# Designing a minibinder against a 4Fe-4S ferredoxin-type domain-containing protein

The target is a 4Fe-4S ferredoxin-type domain-containing protein from Bacillaceae.

Target sequence, possibly a single domain of the protein: MAHEQHQELIQTLHDCMAECNHCFDACLQEDDVKMMAKCIRLDRECADICNYLEQAISRNSPYVSDLAAVCAKICEDCGNECKKHDTDHCQKCAEACFKCAEACKKLA

Starting binder sequence: DAYLRRRLEELQEQQREIERVSAGSRPSDAPELLRQARAVQDPLTPVVFELNDNSDDEALVDEAFAVARRVSRGIRLWMEIIANQ

The predicted pose of the binder on its target:
């Protein structure tokens, strides 16, 4: 039986993954793509760890706590990088990443 | 750089082949083309970042990002085709 907390966290992971994937693509399309290189990298890292953590939660992996700690750190790093840029996609990604980081810390 | 340049060239050629195949394709082929393009994007991404971090060859780094942009645009195109079916 899934707890309400697990479903809420899974939705938060999905939302963060979606925002990071969107931001990844949008940053690649910007004129000054090299300026966005750190953001692009962290978007990919964040989306990947969010996806992996969701799968780990779904399988009741004994490593969920450790993976949540890593996910929180990557999401904080992604949020901190994205907030430096004024574009709408970066600001929305930063908000989603910080929300996800807080949710992951509760599970760590 | 020689290894990363070779990998970039291989991945770029894979994307060009996907694009050549797509010219004769039907809209119903878009899901397979999308899967193929994602299979290029996954190994390409770390190559682009390694070049950006470690290469002094600015033209090569520019080309790496151009390849990444090209692959991303193709994925967006095929996703739009799928959404319109």
């Amino acid at each position: 039986m899934a707890h309400e907390q697990h479903q809420e966290l899974i939705q938060t992971l999905h939302d963060c993954m979606a925002e990071c994937n969107h931001c990844f693509d949008a940053c690649l399309q910007e004129d000054d793509v090299k300026m966005m290189a750190k953001c692009i990298r962290l978007d990919r890292e964040c989306a990947d760890i969010c996806n992996y953590l969701e799968q780990a939660i779904s399988r009741n992996s004994p490593y969920v706590s450790d993976l949540a700690a890593v996910c929180a750190k990557i999401c904080e790093d992604c949020g901190n990088e994205c907030k430096k840029h004024d574009t709408d996609h970066c600001q929305k990604c930063a908000e989603a990443c910080f929300k996800c980081a807080e949710a992951c810390k509760k599970l760590a | 750089d020689a290894y990363l340049r070779r990998r970039l060239e291989e991945l770029q050629e894979q994307q060009r082949e996907i694009e050549r195949v797509s010219a004769g394709s039907r809209p119903s082929d878009a899901p397979e083309l999308l899967r193929q393009a994602r299979a290029v994007q996954d190994p390409l991404t770390p190559v682009v970042f390694e070049l950006n971090d470690n290469s002094d060859d600015e033209a090569l780094v520019d080309e790496a990002f151009a390849v990444a942009r090209r692959v991303s645009r193709g994925i967006r195109l095929w996703m739009e085709i799928i959404a319109n079916q």

All structures and binding outcomes described here are computed predictions, not measurements.

## Trial 1: p.Asp53Glu

Asp53, on the binder's second helix, forms a salt bridge with target Arg41. What does lengthening it with p.Asp53Glu do?

The modelled interaction stays about the same, so the starting design remains the parent sequence. Glu53 keeps the bridge, suggesting that either acid can reach. Elsewhere, binder Gln41 gains contacts with target Phe24 and Arg44, while binder Arg38 comes close to the like charge of that arginine.

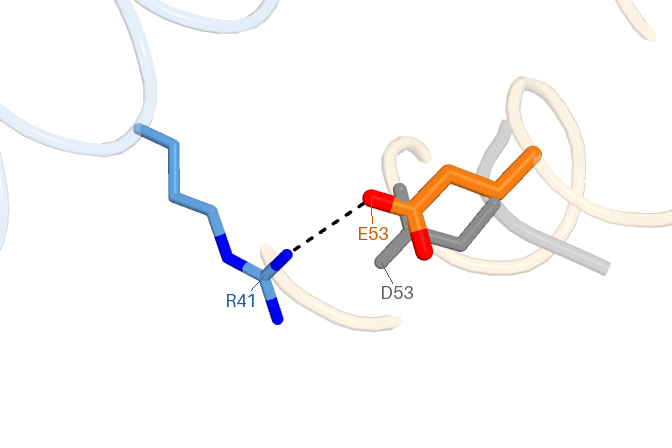
The p.Asp53Glu site, with the old side chain in gray, the new one in orange and target Arg41 in blue. Each close-up shows one of several predicted models, with close polar atoms joined by dashes; some don't hold up in repeat predictions, and the text doesn't count them.

## Trial 2: p.Asp62Glu

On the binder's third helix, Asp62 pairs with target Lys34. How does p.Asp62Glu fare?

By the model, binding is about as likely as before, and the parent sequence stands. Glu62 has no lasting target contact, and binder Val61 also loses its packing against target Lys34. Keeping a negative charge nearby may be enough, even without a fixed bridge.

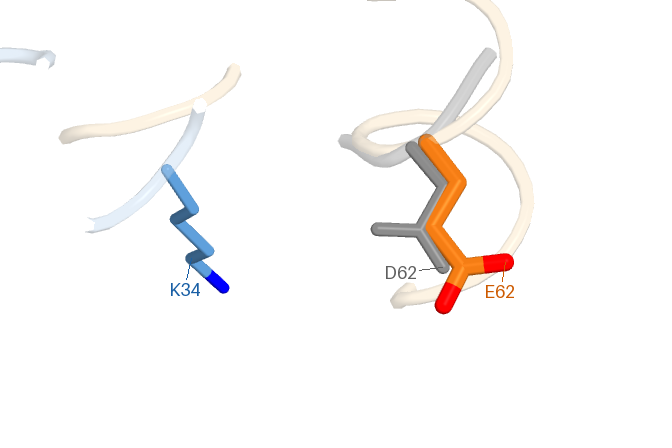
Binder p.Asp62Glu with target Lys34.

## Trial 3: p.Phe49Tyr

Binder Phe49, on helix 2, rests against target Ile40 and Arg41 and has a backbone hydrogen bond to the latter. What follows when p.Phe49Tyr adds a hydroxyl to the ring?

The modelled interaction gets weaker, and the substitution is dropped. No reliable arrangement of the complex emerges, so the new contacts are unknown. The polar hydroxyl may be hard to accommodate against a nonpolar surface.

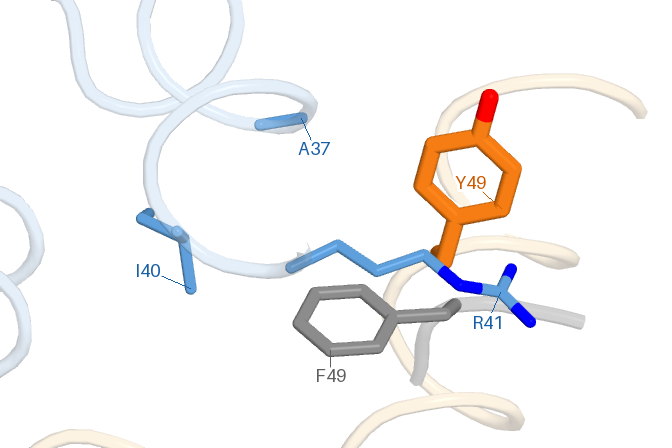
Binder p.Phe49Tyr with target Ala37, Ile40 and Arg41.

## Trial 4: p.Arg73Trp

Binder Arg73, on helix 3, hydrogen-bonds to target Gln29. Does trading its charge for an aromatic side chain, p.Arg73Trp, matter?

It makes little difference to predicted binding and is not kept. Trp73 lies against target Gln29, while binder Arg76 loses its salt bridge to target Asp25. The new packing may roughly offset the lost polar contacts.

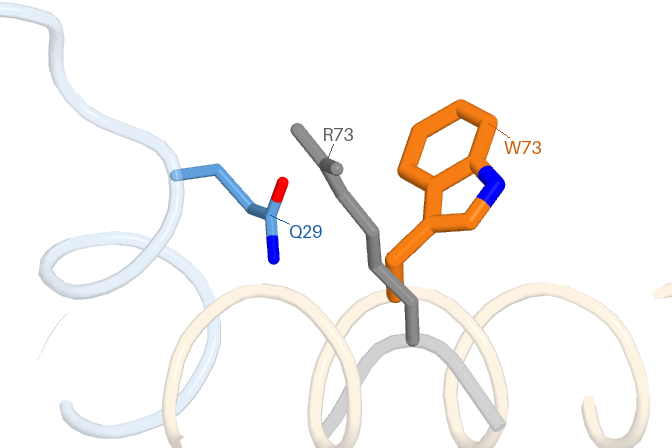
Binder p.Arg73Trp with target Gln29.

## Trial 5: p.Phe65Trp

Binder Phe65, on helix 3, leans on target Val33 and Lys34. What comes of enlarging the ring with p.Phe65Trp?

The modelled interaction gets stronger, and this variant becomes the parent sequence. Trp65 keeps those neighbours and also reaches target Leu28, Ala37 and Ile40, so the broad indole probably covers this mostly hydrophobic patch more fully.

Other contacts shift too. Binder Arg38 and Gln41 engage target Asp25 in place of binder Ser72 and Arg76, although Ser72 bonds to its backbone. Binder Gln41 also meets target Phe24, and binder Val61 leaves target Lys34.

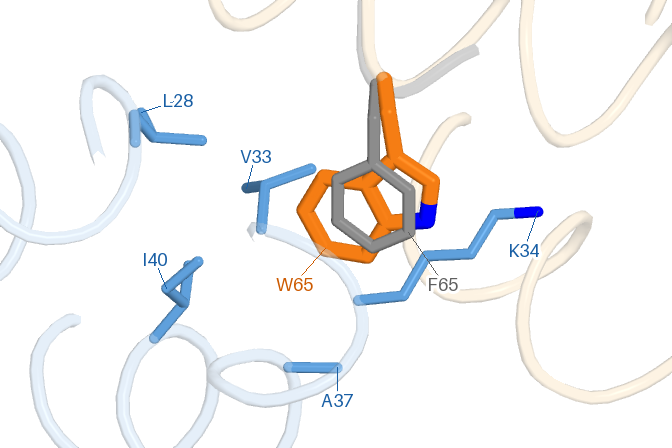
Binder p.Phe65Trp with target Leu28, Val33, Lys34, Ala37 and Ile40.

## Trial 6: p.Phe49Tyr

In the binder carrying Trp65, Phe49 still sits against target Ile40 and Arg41. How does p.Phe49Tyr do in this setting?

The variant is far less likely to bind, by the model, and is discarded. Once again it has no dependable placement on the target. A loss in both backgrounds supports the inference that this site disfavors the hydroxyl.

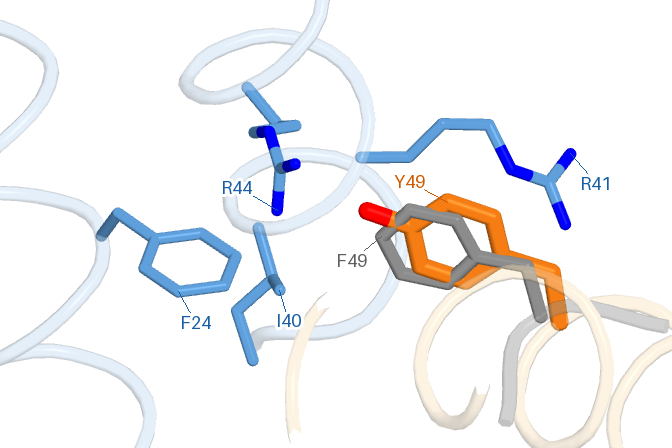
Binder p.Phe49Tyr with target Phe24, Ile40, Arg41 and Arg44.

## Trial 7: p.Ser72Phe

Binder Ser72, on helix 3, touches target Leu28 and hydrogen-bonds to target Gln29 and the backbone of target Asp25. What is the effect of p.Ser72Phe?

The modelled interaction becomes much weaker, so serine stays. The prediction does not settle on a bound arrangement. A plausible cause is that the helices run too close here to admit a bulky ring.

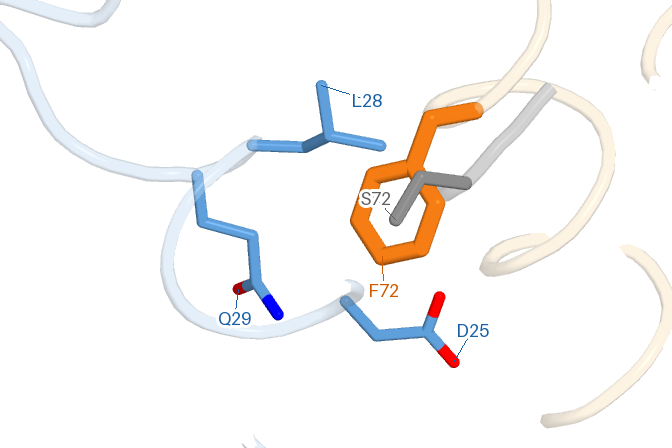
Binder p.Ser72Phe with target Asp25, Leu28 and Gln29.

## Trial 8: p.Met79Lys

Binder Met79, further along helix 3, has no consistent contact with the target. Does p.Met79Lys change anything?

Yes: binding becomes more likely, by the model, and Lys79 joins the parent sequence. It forms a salt bridge with target Asp25, which binder Arg38 also engages. The long, positive side chain probably turns an idle position into an added anchor.

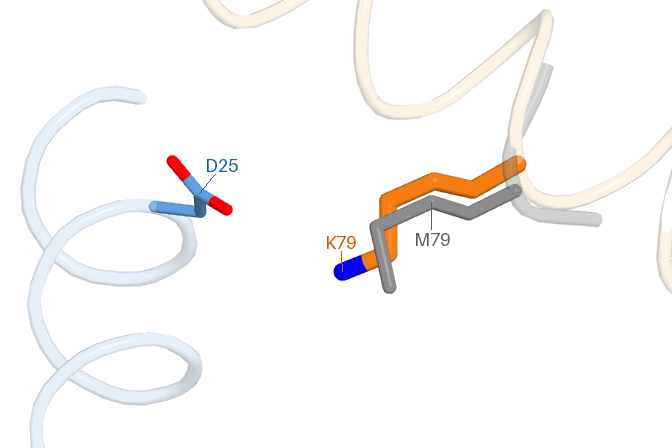
Binder p.Met79Lys with target Asp25.

## Trial 9: p.Asp62Ser

Binder Asp62 still bridges to target Lys34. What happens when p.Asp62Ser puts a small, neutral, polar residue there?

The predicted interaction weakens, and the parent sequence keeps aspartate. Ser62 makes no persistent target contact. Since glutamate lost the bridge in an earlier background without a penalty, the missing negative charge is the likelier cause.

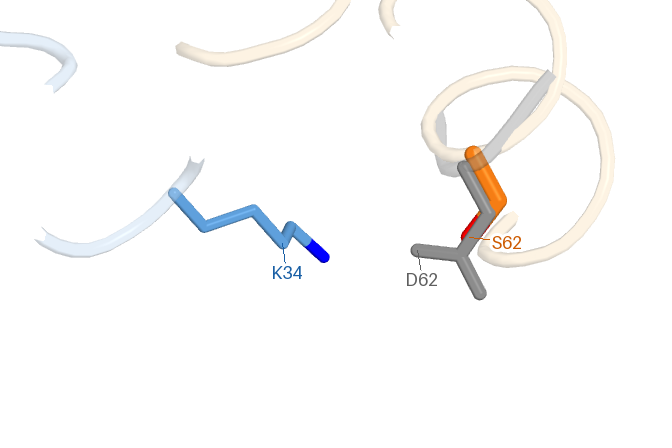
Binder p.Asp62Ser with target Lys34.

## Trial 10: p.Asp62Tyr

With p.Asp62Tyr, the same binder aspartate opposite target Lys34 gives way to a large aromatic residue. How does the design respond?

By the model, it is less likely to bind, and the substitution is set aside. Tyr62 finds no stable partner on the target. Extra size apparently cannot stand in for a charge that complements the lysine.

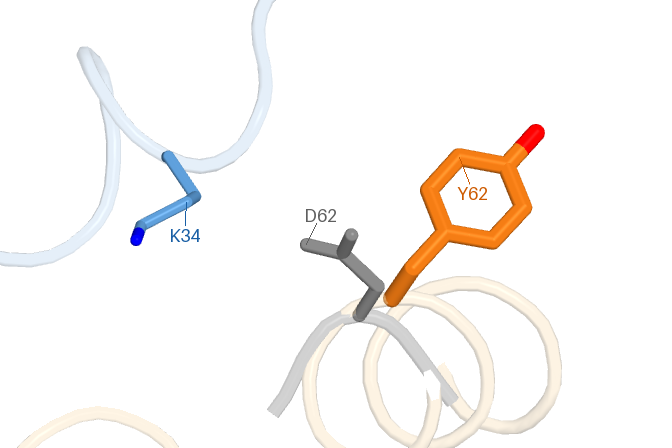
Binder p.Asp62Tyr with target Lys34.

## Trial 11: p.Trp65Ile

Binder Trp65 spans target Leu28, Val33, Lys34, Ala37 and Ile40. What does p.Trp65Ile, a swap between hydrophobic residues, bring?

Predicted binding weakens sharply, and tryptophan is retained. The variant cannot be placed on the target with any certainty. Isoleucine is probably too short to cover the patch, which suggests that reach and shape matter alongside hydrophobicity.

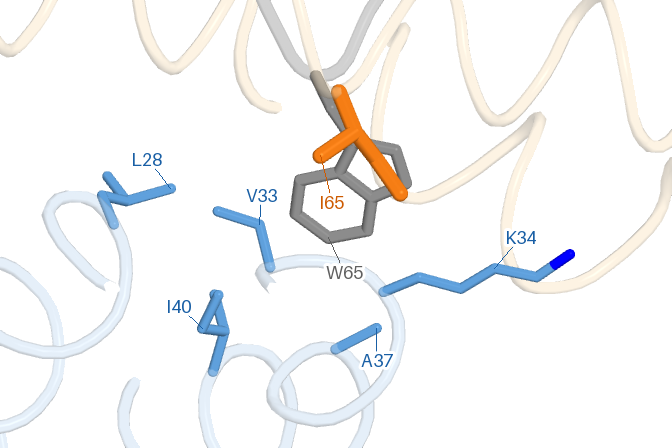
Binder p.Trp65Ile with target Leu28, Val33, Lys34, Ala37 and Ile40.

## Trial 12: p.Ser72Gly

Binder Ser72 lies against target Leu28, with hydrogen bonds to the target's Gln29 and Asp25 backbone. What results when p.Ser72Gly removes its side chain?

The modelled interaction strengthens, and Gly72 is carried forward. Glycine only grazes target Gln29. Meanwhile, binder Asp42 gains a salt bridge to target Arg44, and binder Trp65 loses contact with target Leu28. Although glycine generally destabilizes helices, removing bulk may let the partners fit together better, consistent with the result for phenylalanine here.

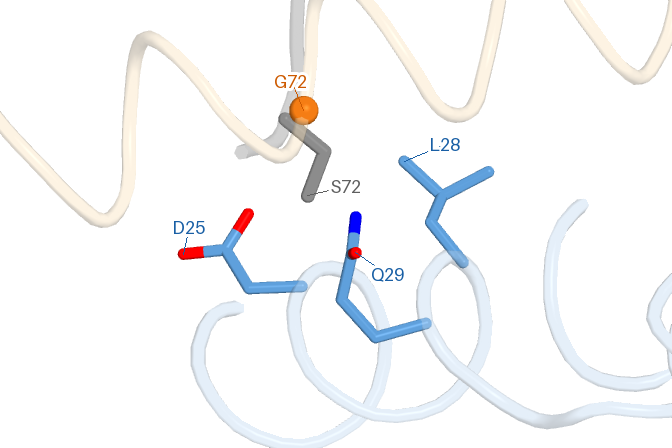
Binder p.Ser72Gly with target Asp25, Leu28 and Gln29.

## Trial 13: p.Trp65Phe

Binder Trp65 now covers target Val33, Lys34, Ala37 and Ile40. How does restoring the original residue with p.Trp65Phe turn out?

Binding is less likely, by the model, so Trp65 stays. Phe65 holds the rest of the patch but misses target Ile40. Among other shifts, binder Asp42 loses its bridge to target Arg44, and binder Gln41 and Thr45 move against target Leu28. The larger ring again seems the better fit.

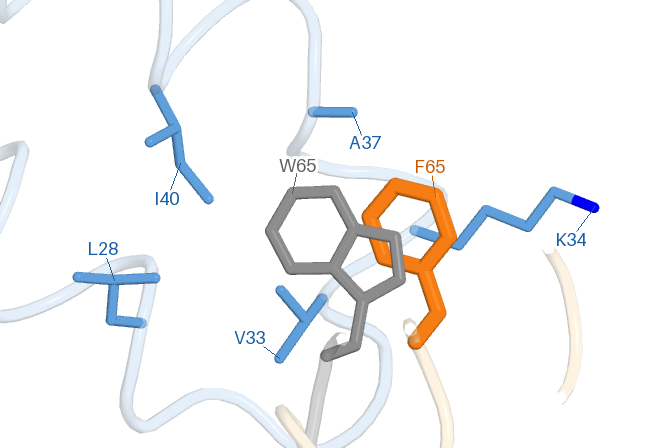
Binder p.Trp65Phe with target Leu28, Val33, Lys34, Ala37 and Ile40.

## Trial 14: p.Arg69Ile

Binder Arg69, on helix 3, hydrogen-bonds to the backbone of target Leu28 and Glu30, has a backbone hydrogen bond with target Gln29, and lies along target Gln29 and Val33. Where does p.Arg69Ile leave the design?

The modelled interaction is essentially unchanged, and the parent sequence stays as it is. Ile69 touches only target Val33, while binder Gly72 gains a backbone hydrogen bond to target Gln29. The contacts do not readily explain why losing the arginine's bonds costs so little.

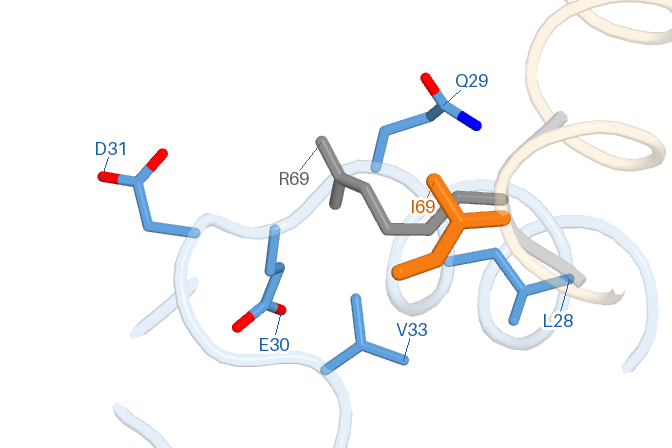
Binder p.Arg69Ile with target Leu28, Gln29, Glu30, Asp31 and Val33.

## Trial 15: p.Asn52Lys

Binder Asn52, on helix 2, just brushes target Ala37. What does the longer, charged side chain of p.Asn52Lys do?

Predicted binding holds about level, and the substitution is not adopted. Binder Lys52 and Phe49 both settle against target Ala37, but the lysine also approaches positively charged target Arg41. Added packing and repulsion may cancel.

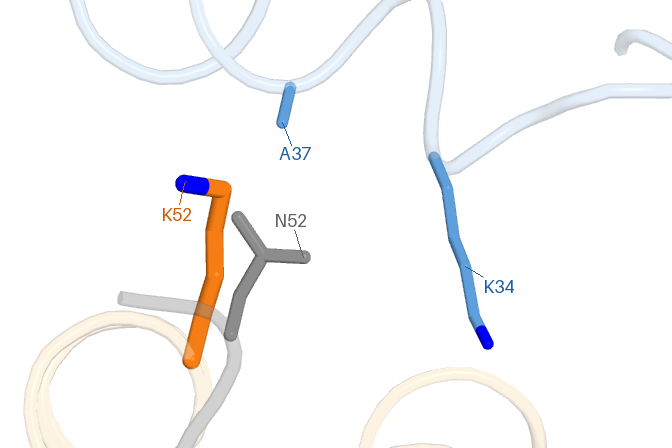
Binder p.Asn52Lys with target Lys34 and Ala37.

## Trial 16: p.Phe49Asp

Binder Phe49 contacts target Ile40 and Arg41. What happens when p.Phe49Asp places an acid at this position?

The modelled interaction gets far weaker, and the variant is rejected. No trustworthy complex is predicted. Any attraction to the target arginine is probably outweighed by lost hydrophobic packing and the cost of burying a charge beside target Ile40.

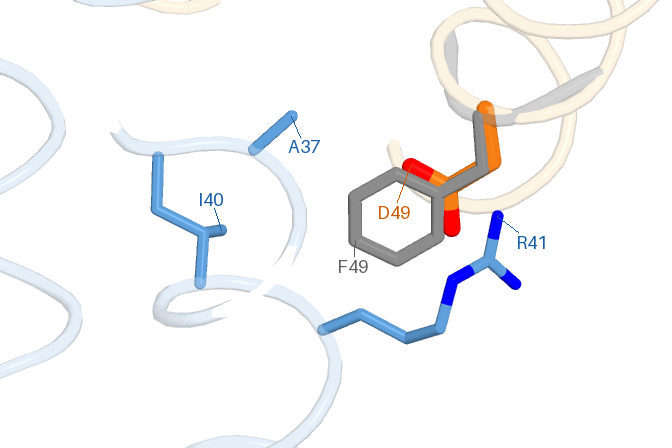
Binder p.Phe49Asp, overlaid on the parent sequence's pose, with target Ala37, Ile40 and Arg41.

## Trial 17: p.Phe49Leu

The substitution p.Phe49Leu replaces the binder ring resting on target Ile40 and Arg41 with a smaller aliphatic group. How does it compare?

This design is more likely to bind, by the model, and becomes the parent sequence. Leu49 keeps the packing and adds a backbone hydrogen bond to target Arg41. A compact, nonpolar side chain seems to suit the site, in keeping with the tyrosine and aspartate results.

Binder Gln41 shifts from target Phe24 to Leu28, where binder Thr45 joins it, and binder Arg69 bonds to the backbone of target Asp31. Binder Asp42 and Trp65 let go of target Arg44 and Ile40, respectively.

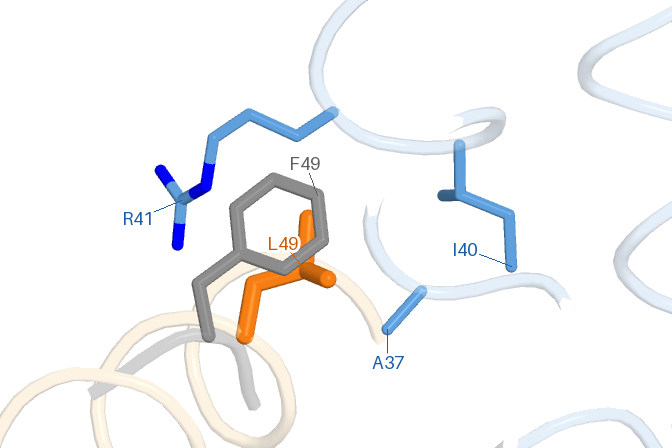
Binder p.Phe49Leu with target Ala37, Ile40 and Arg41.

## Trial 18: p.Arg38Lys

Binder Arg38, on helix 2, forms a salt bridge with target Asp25. Does exchanging one basic residue for another, p.Arg38Lys, make a difference?

The modelled interaction is much the same, and arginine is kept. Lys38 preserves the bridge, although binder Lys79 loses a hydrogen bond to target Gln29. Either positive side chain appears to serve.

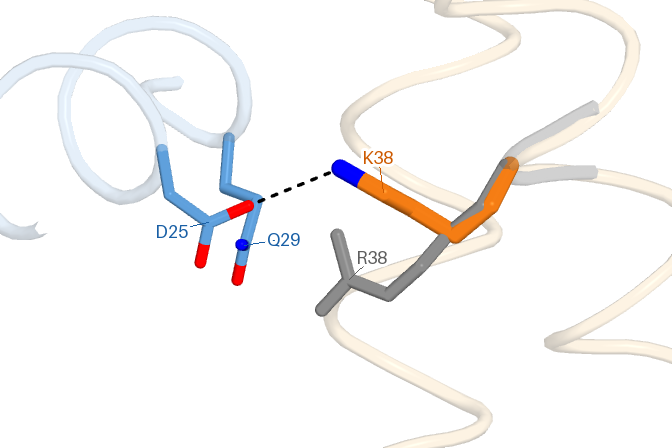
Binder p.Arg38Lys with target Asp25 and Gln29.

## The resulting design

The best design overall comes from trial 17 and carries p.Phe49Leu, p.Phe65Trp, p.Ser72Gly and p.Met79Lys. By the model, it is far more likely to bind than the starting design, and its interface is predicted with confidence.

Final binder sequence: DAYLRRRLEELQEQQREIERVSAGSRPSDAPELLRQARAVQDPLTPVVLELNDNSDDEALVDEAWAVARRVGRGIRLWKEIIANQ

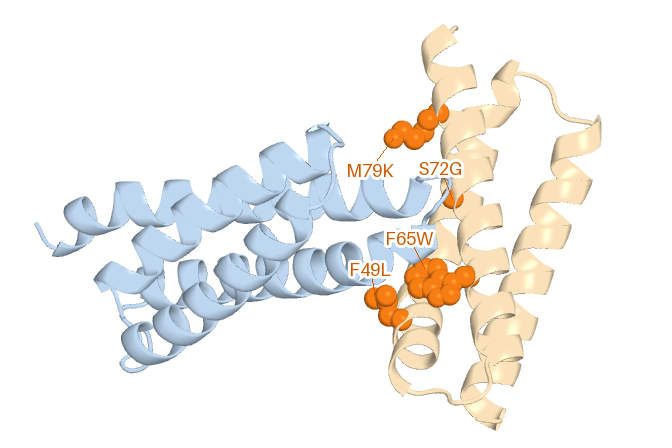
The whole final complex, with the target in pale blue, the binder in pale orange and side chains that differ from the start as orange spheres.

## What this target wants from a binder

The predictions favor hydrophobic anchors at binder positions 65 and 49. Of the residues tried, tryptophan does best at 65, over target Val33, Lys34 and Ala37, and leucine at 49, against target Ile40 and Arg41. At binder position 72, near target Gln29, they favor the minimal bulk of glycine.

Around these, the predictions favor complementary charges: basic residues at binder positions 38 and 79 for target Asp25, and acids at binder positions 53 and 62 for target Arg41 and Lys34, respectively. Binder Arg69, Arg73 and Arg76 meet the target's loop residue Asp31 in the final complex, although positions 69 and 73 tolerated hydrophobic replacements in earlier designs.

The predictions argue against giving the binder tyrosine or aspartate at 49, a smaller side chain at 65, a bulky ring at 72 or a neutral residue at 62.